The target is a glyoxalase from Puniceicoccales.

Target sequence: MSRPNNPVGWFEIPVTDMARAKSFYETVFKVKLEDSRMENFDLAMFPMEEKAPGSPGCLIKGEICIPSQDGVLIYFTTPDLDSTIQCASDNHGTVLLNRTGIGEYGFIAILLDTEGNRIGLHACD

Starting binder sequence: SSFSRQFLTFLRLVLMRKYAAMEARGERDDEAGVTVRAQYKGKDMVFVFTKRSLRRAIRRLSRRLRQ

This is the structural model for those sequences.
């Protein structure tokens, strides 16, 4: 009996100002996003490691890509929650839910990014 | 030249949407089909397909992206 894959294969975070959004995500999560354009969309793609857990995805700008607090909540894994929250605050993010314990699964926070999307953070400790 | 896996993942989604639209219109395999315009690492490119070649490209990308 084969084990099914996790169902999320790709995510997209809508942005209004790509340069501003890239600065936030690259600084806060210590990653380099790969720029591209395809059709009417500008993209900044997160690195994809073939054997790492998680889903690939991107920041995306286009006419139908509208940031909202009503969107899905994507949780980013971080090795240091407090440092990540502080870095986000220092880089024009907004804290909506500060460090909150979730029992044996660690701690979370919820932020607004520079575009107005909610994003989650998760750390084991 | 080598495209990143994340670029190929998004490209495949774009191609699948275009193919589905051709299917919905009842277009034939040899019909002149679609273009996809992209920029990757600063270089502009245009991908051009018939319906048949689009289906083949999607199949190729699916195999390459499969673990």
């Amino acid at each position: 009996m084969s084990r099914p894959n996790n169902p999320v294969g790709w995510f997209e975070i809508p942005v209004t100002d790509m340069a501003r959004a890239k600065s936030f995500y690259e600084t806060v999560f210590k990653v380099k996003l790969e720029d591209s354009r395809m059709e009417n969309f500008d993209l900044a793609m997160f690195p994809m490691e073939e054997k790492a857990p998680g889903s690939p995805g991107c920041l995306i700008k286009g006419e139908i890509c509208i940031p909202s607090q009503d969107g899905v909540l994507i949780y980013f894994t971080t090795p240091d929650l407090d440092s990540t929250i502080q870095c986000a605050s220092d880089n024009h993010g907004t804290v909506l839910l500060n460090r909150t314990g979730i029992g044996e699964y660690g701690f979370i926070a919820i932020l607004l990014d520079t575009e107005g999307n909610r994003i989650g953070l998760h750390a084991c400790d | 030249s080598s495209f990143s896996r994340q670029f190929l993942t998004f490209l495949r989604l774009v191609l699948m949407r275009k193919y589905a639209a051709m299917e919905a219109r009842g277009e034939r395999d040899d019909e002149a089909g679609v273009t996809v315009r992209a920029q990757y690492k600063g270089k502009d490119m245009v991908f051009v397909f018939t319906k048949r070649s689009l289906r083949r490209a999607i199949r190729r990308l699916s195999r390459r992206l499969r673990q």

All structures and binding outcomes here are computed predictions, not measurements.

How does predicted affinity change with F10R?

Prediction: It rises. Phe10, in the binder's first helix, lies against the target's Trp10, Met38, Leu43 and Ile60. Arginine gives up Leu43 and Ile60 but keeps its long stem against Trp10 and Met38, and forms a salt bridge with the target's Glu12. Pairing that charge beside a greasy patch probably outweighs the lost packing. F10R enters the working design.

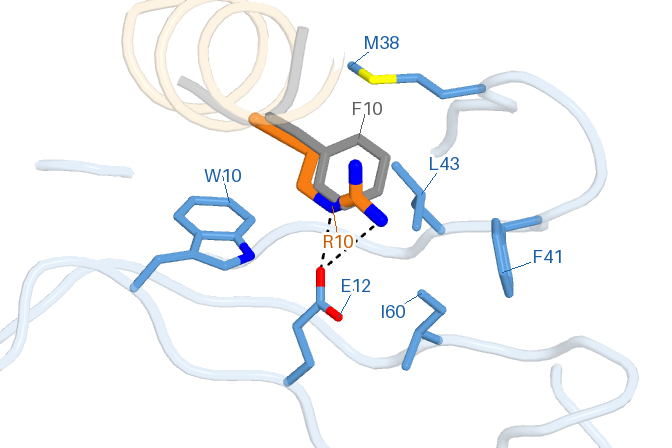
F10R near target Trp10, Glu12, Met38, Leu43 and Ile60, with the old side chain in gray, the new one in orange and target residues in blue. Here and below, any dashes link polar atoms that lie close in one sampled model; the description keeps to bonds found in a majority of the models.

True or false: relative to the working design, Q67H would favor predicted binding.

Prediction: False; binding would be about the same. The binder's last residue only grazes the target's Glu50, whether it is glutamine or histidine, so little seems to be at stake. Gln67 stays.

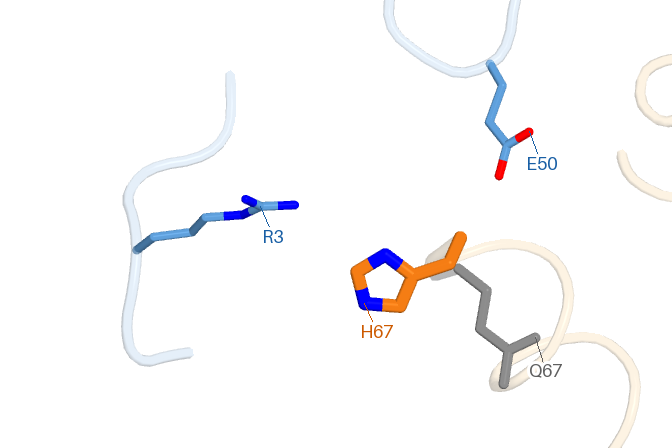
Q67H near target Arg3 and Glu50.

Suppose S4A were introduced. What would happen to predicted binding?

Prediction: It would likely weaken sharply. The binder's Ser4, just before the first helix, hydrogen bonds to the target's Glu34. Alanine lacks the hydroxyl and makes no lasting contact. Nearby, the binder's Arg5 loses target Met48, and its Gln6 shifts a hydrogen bond from the backbone of target Met48 to that of Phe46. The serine may therefore help seat the start of the helix, and it is retained.

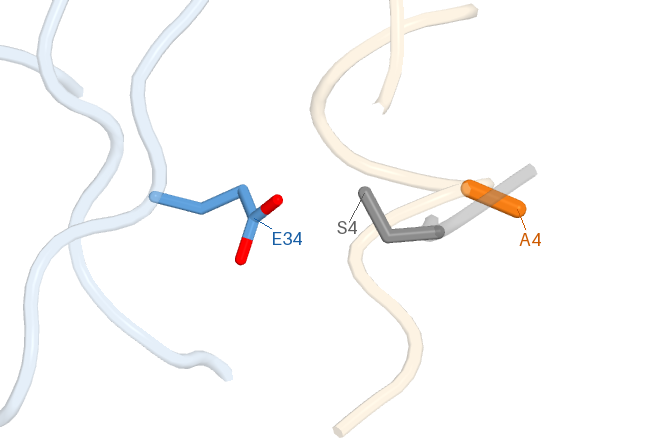
S4A beside target Glu34.

Is it true that L13F+T35P+V36Y+Q39N would leave predicted binding unaffected?

Prediction: No, it would drop steeply. In the binder's first helix, Phe13 keeps leucine's contact with target Trp10 and adds Gly9. In its first strand, Pro35 loses a faint touch on target Glu39, Tyr36 leans on target Met38 and Glu39, and Asn39 preserves the backbone bonds to target Ser36 and Arg37. Meanwhile the binder's Leu11 and Val14 come away from Met38. Tyrosine may displace them, or proline may distort the strand, but the effects cannot be separated. None is kept.

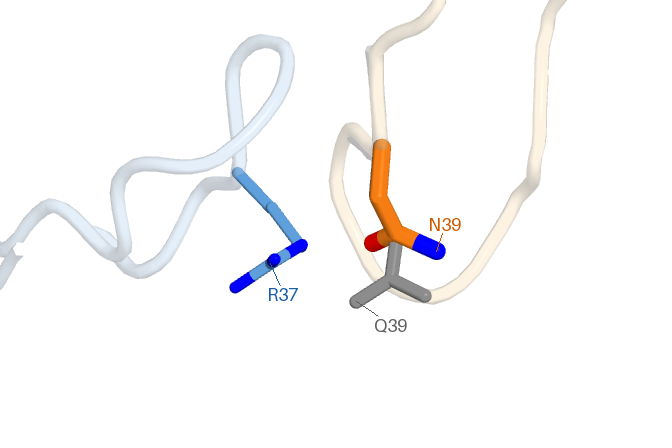
Q39N beside target Arg37.

What change in predicted affinity results from Q6S+T9R+Y40V+S62R?

Prediction: It falls. The binder's Gln6 lies among target Trp10, Met45, Pro47 and Met48; the shorter serine bonds to the backbone there but nestles only against Met45. Arg9 keeps threonine's contact with Trp10 and also reaches target Gly9 and Met48. Val40 loses tyrosine's hydrogen bond and packing with target Glu34, while position 62, in the second helix, has no stable contact either way. The losses at 6 and 40 are plausible causes, and the variant is set aside.

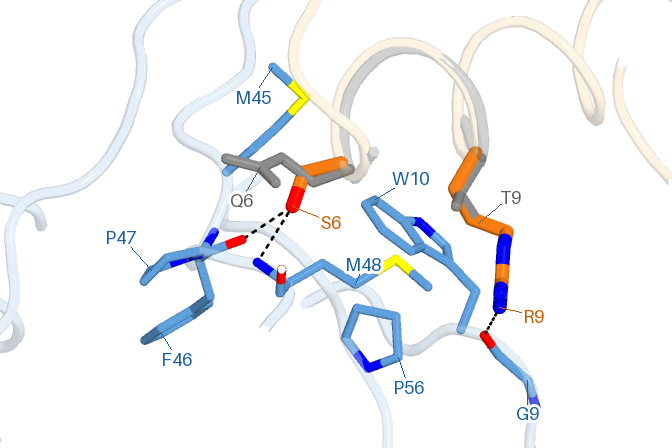
Q6S+T9R among target Gly9, Trp10, Met45, Phe46, Pro47 and Met48.

True or false: L11M would favor predicted binding to the target.

Prediction: True. Leucine and methionine both rest against the target's Met38 from the first helix, but the unbranched, flexible methionine may fit it more closely. The binder's Arg10 also settles against target Glu12, and its Gln39 against target Arg37. L11M joins the working design.

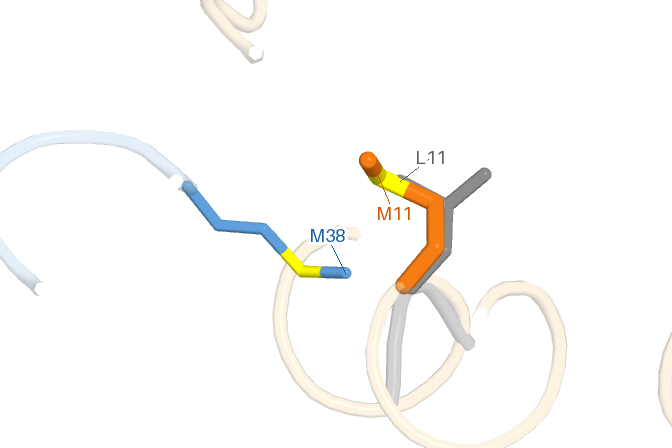
L11M against target Met38.

Suppose Q67H were introduced now, alongside Met11. What would happen to predicted binding?

Prediction: Probably little change at all. Either side chain still only brushes the target's Glu50, and the working design keeps Gln67.

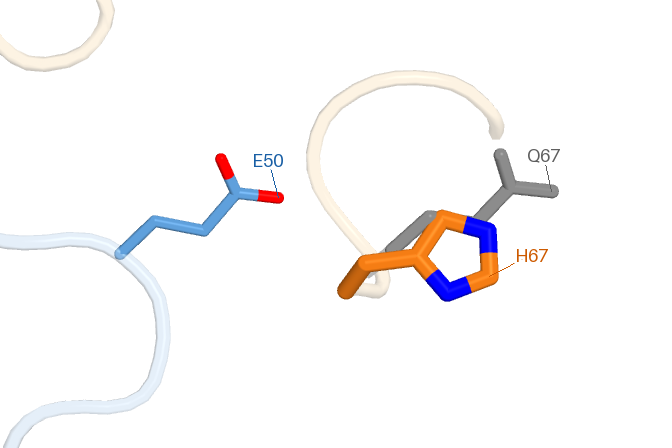
Q67H near target Glu50.

Is it true that F7Y would leave predicted binding unaffected?

Prediction: No, it would drop. The binder's Phe7 sits against target Met38 and Met45. Tyrosine keeps both and reaches target Ser36, but gains no hydrogen bond. Tucking a hydroxyl into an interface without a partner costs its bonds to water, which may explain the result. Phe7 remains.

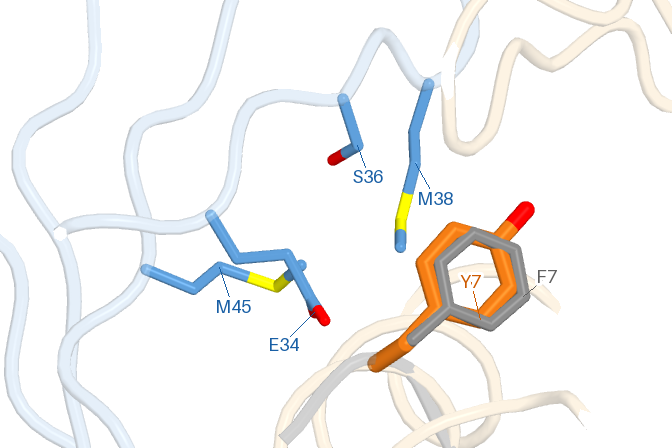
F7Y among target Glu34, Ser36, Met38 and Met45.

How does predicted affinity respond to L13D?

Prediction: It falls a long way. The binder's Leu13 covers part of the target's Trp10, and aspartate loses that contact. A short, charged side chain is a poor partner for an aromatic ring and also a poor helix former; either could contribute. Leu13 is retained.

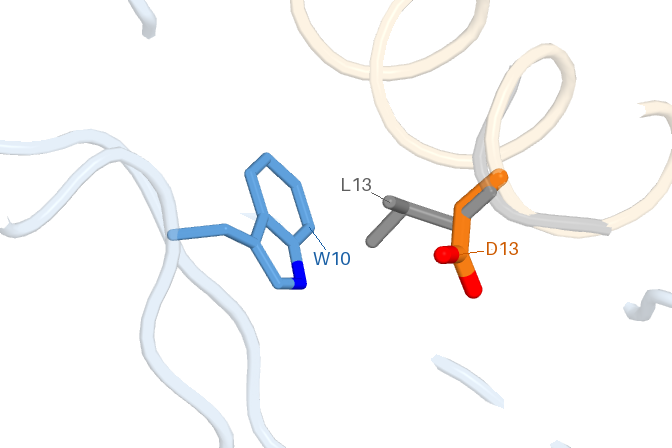
L13D beside target Trp10.

True or false: S4N would favor predicted binding.

Prediction: False; it would disfavor binding. Asparagine still hydrogen bonds to the target's Glu34, and the penalty is smaller than with alanine. Yet the binder's Gln6 again swaps its backbone partner from target Met48 to Phe46, and its Tyr40 no longer lies against Glu34. Serine's small size seems to matter along with its hydrogen bond, and Ser4 stays.

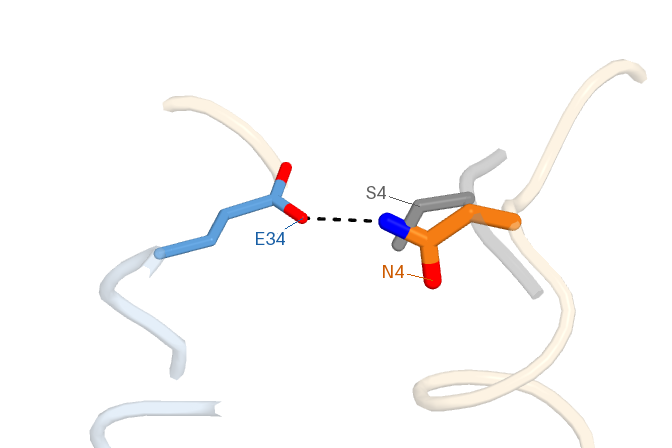
S4N beside target Glu34.

Suppose S4N+R5K+M11Q+R37K were introduced. How would predicted binding fare?

Prediction: It would probably weaken greatly. The binder's Asn4 keeps the bond to target Glu34, Lys5 adds a salt bridge to target Glu50, and Lys37 preserves the backbone bonds to target Glu39. The polar Gln11, however, all but leaves target Met38. S4N is already unfavorable alone, and losing the methionine packing may deepen the cost. The working design is unchanged.

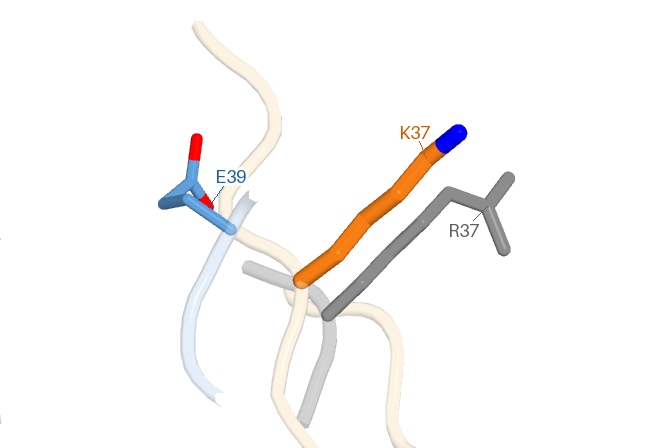
R37K beside target Glu39.

Is it true that S4A+V14D+K18F+Y40R would leave predicted binding unaffected?

Prediction: No, it would drop heavily, though this variant's placement is too uncertain to assign new contacts. In the working design, Ser4 and Tyr40 meet target Glu34, Val14 touches target Met38, and Lys18 forms a salt bridge with target Glu39. Alanine cannot supply the hydrogen bond, phenylalanine cannot supply the charge, and aspartate suits a greasy site poorly. S4A alone is very costly, so the others' shares are unknown. All are discarded.

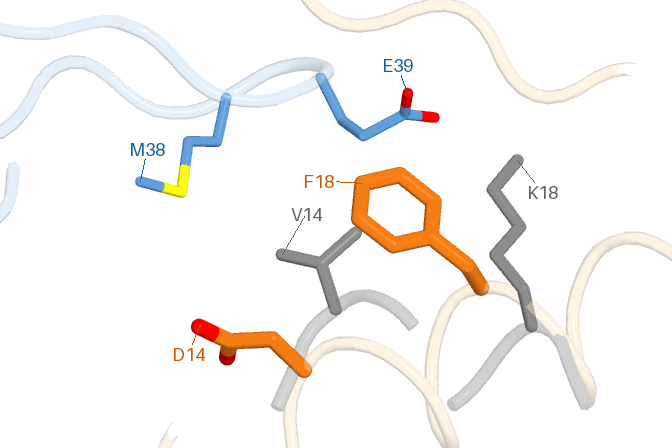
V14D+K18F near target Met38 and Glu39, with the variant laid onto the earlier design's pose.

What does K41H do to predicted affinity?

Prediction: Affinity holds steady. Lys41, in the loop after the binder's first strand, only skims target Asp35. Histidine hydrogen bonds to target Glu34, as the binder's Gln6 now does, while its Gln39 loses side-chain contact with target Arg37. These changes may cancel, or an exposed hydrogen bond may be worth little against competing water. Lys41 stays.

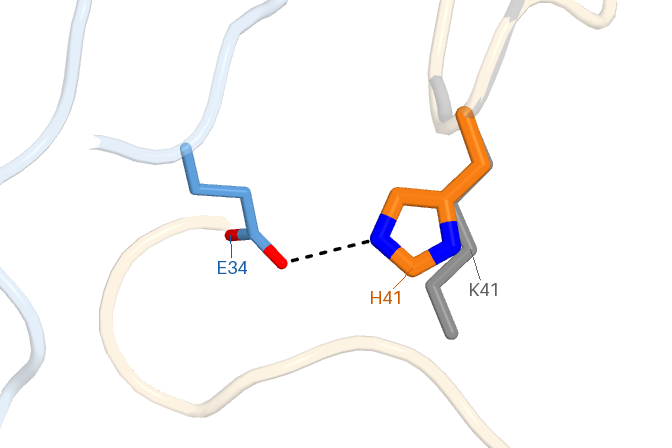
K41H beside target Glu34.

True or false: V14D+K18R+R37S+A38G would favor predicted binding.

Prediction: False; it would strongly disfavor binding. The binder's Asp14 gives up target Met38 and brings a negative charge close to target Glu39, although Arg18 preserves the salt bridge there. In the binder's strand, Ser37 loses the backbone bonds to Glu39, and Gly38 loses alanine's contact with Met38. Repulsion and a loosened strand are both likely contributors, though neither is isolated. The variant is dropped.

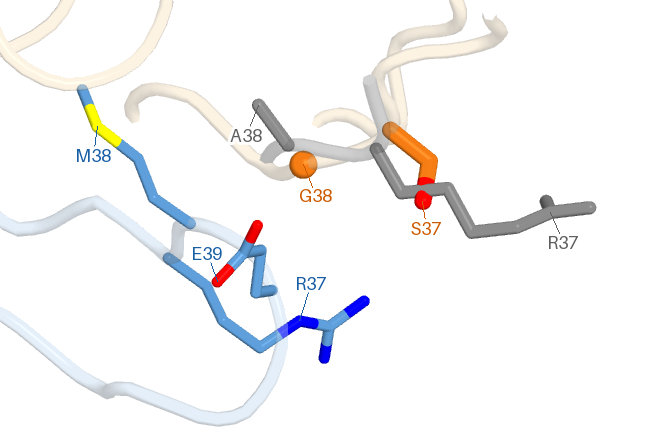
R37S+A38G beside target Arg37, Met38 and Glu39.

Suppose A38S were introduced. What would become of predicted binding?

Prediction: It would probably change very little. The binder's Ala38 touches target Met38, whereas serine hydrogen bonds to the backbone of target Arg37. This looks like an even trade between small side chains, and Ala38 is kept.

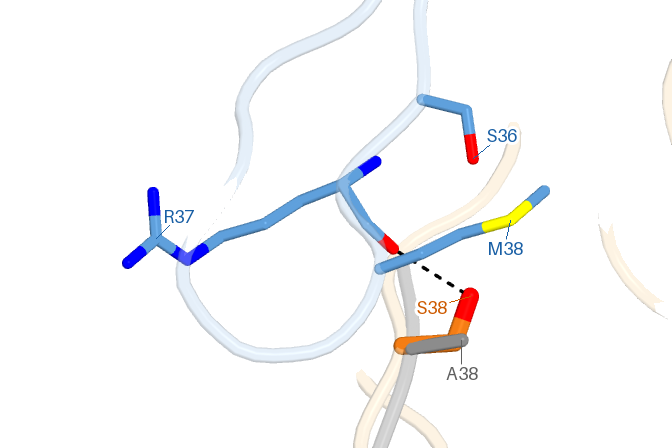
A38S beside target Ser36, Arg37 and Met38.

Is it true that R10L would leave predicted binding unaffected?

Prediction: No, it would drop. Leucine lies against target Trp10, Met38, Leu43 and Met45 but gives up the salt bridge to Glu12, and the binder's Gln6 slips off Trp10. Both leucine and phenylalanine trail arginine here, which suggests that the charge pair is worth more than extra hydrophobic contact. Arg10 remains.

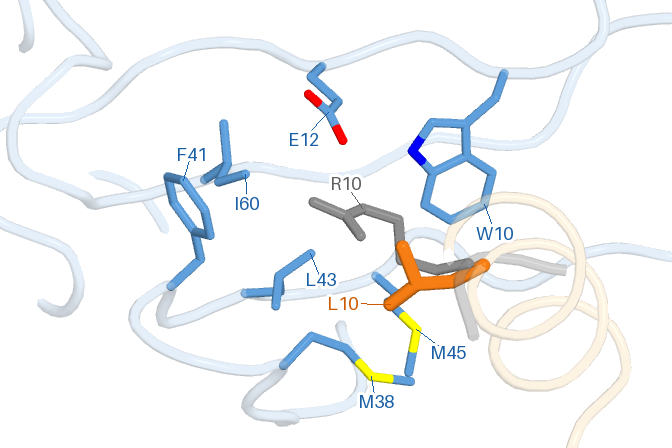
R10L among target Trp10, Glu12, Met38, Leu43 and Met45.

How does predicted affinity change with Q6K?

Prediction: It falls. Lysine gains a salt bridge with target Glu34, but loses glutamine's contact with target Pro47 and bonds to the backbone of Phe46 instead of Met48. The binder's Tyr40 also lifts off Glu34. The new charge pair apparently does not repay the disturbed fit, so Gln6 stays.

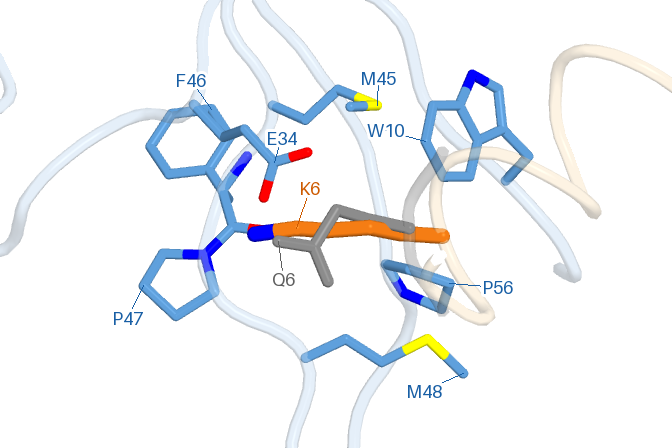
Q6K among target Trp10, Glu34, Met45, Phe46, Pro47 and Met48.

True or false: R5L+R37K+R66I+Q67H would favor predicted binding.

Prediction: True. The binder's Leu5 lies against target Met48 and Glu50 as arginine does, and Lys37 keeps the backbone bonds to target Glu39. In the tail, position 66 has no lasting contact before or after, and His67 grazes target Asn5 instead of Glu50. Leucine may suit Met48 better, but the contacts do not really explain the gain, and no one mutation can be credited. All four enter the working design.

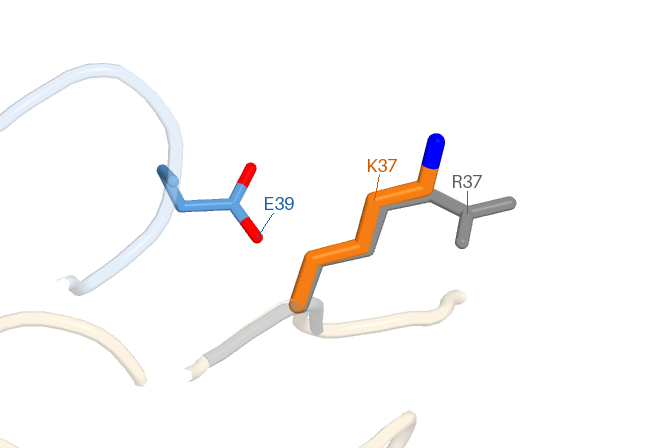
R37K beside target Glu39.

Suppose L13Q were introduced. What would happen to predicted binding?

Prediction: It would probably weaken. Glutamine still reaches the target's Trp10, and the binder's His67 gains a hydrogen bond to target Glu50, but a polar amide likely covers the ring less well than leucine. The milder penalty than with aspartate fits that reading. Leu13 stays.

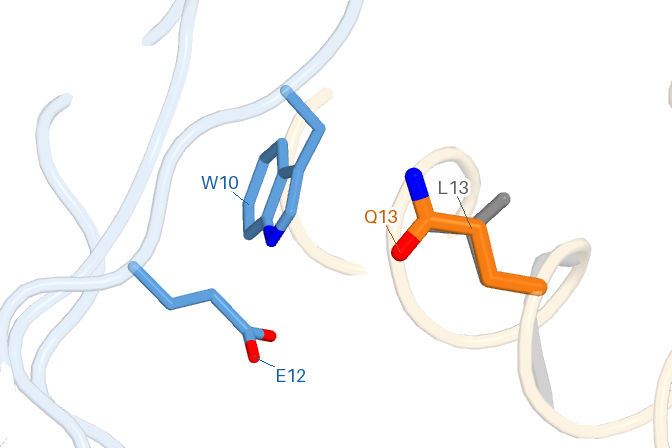
L13Q near target Trp10 and Glu12.

The best design overall carries R5L+F10R+L11M+R37K+R66I+Q67H. It is predicted to bind far better than the starting binder, with a confidently modelled interface.

Final binder sequence: SSFSLQFLTRMRLVLMRKYAAMEARGERDDEAGVTVKAQYKGKDMVFVFTKRSLRRAIRRLSRRLIH

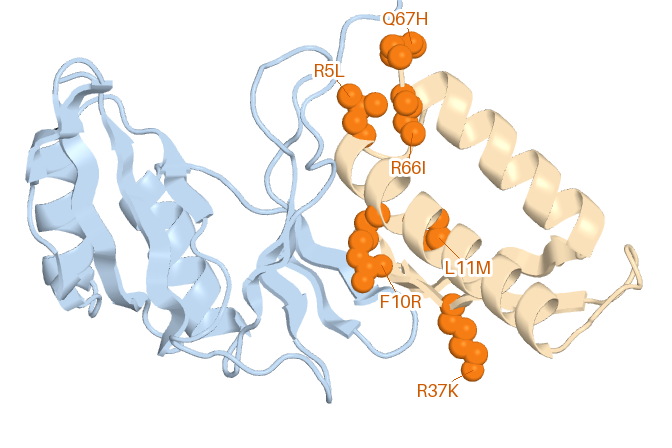
The final complex, with the target in pale blue, the binder in pale orange and side chains that differ from the start as orange spheres.

What, then, does this target want from a binder? The predictions favor a helix that covers the target's Trp10, Met38 and Met45 with nonpolar side chains: Phe7, Met11, Leu13 and Val14. At binder position 10 they favor arginine, which lies along this patch and pairs with target Glu12. At the start of the helix, they favor the small Ser4 bonded to target Glu34 and the neutral Gln6 bonded to the backbone of target Met48.

The modelled interface also relies on binder positions 37 and 39 making backbone bonds along target residues 36 to 39, with a small alanine or serine between them. Around this, the binder's Tyr40 meets target Glu34, its Lys18 pairs with target Glu39, and its Asp44 pairs with target Arg37, though none is tested alone.

The predictions disfavor polar replacements at binder positions 7 and 13, purely hydrophobic ones at 10, and alanine or asparagine at 4. Less certainly, they warn against an acid near target Glu39 and against loosening the strand. Added contacts bring no assured gain in predicted binding, especially when they disturb the ones already in place.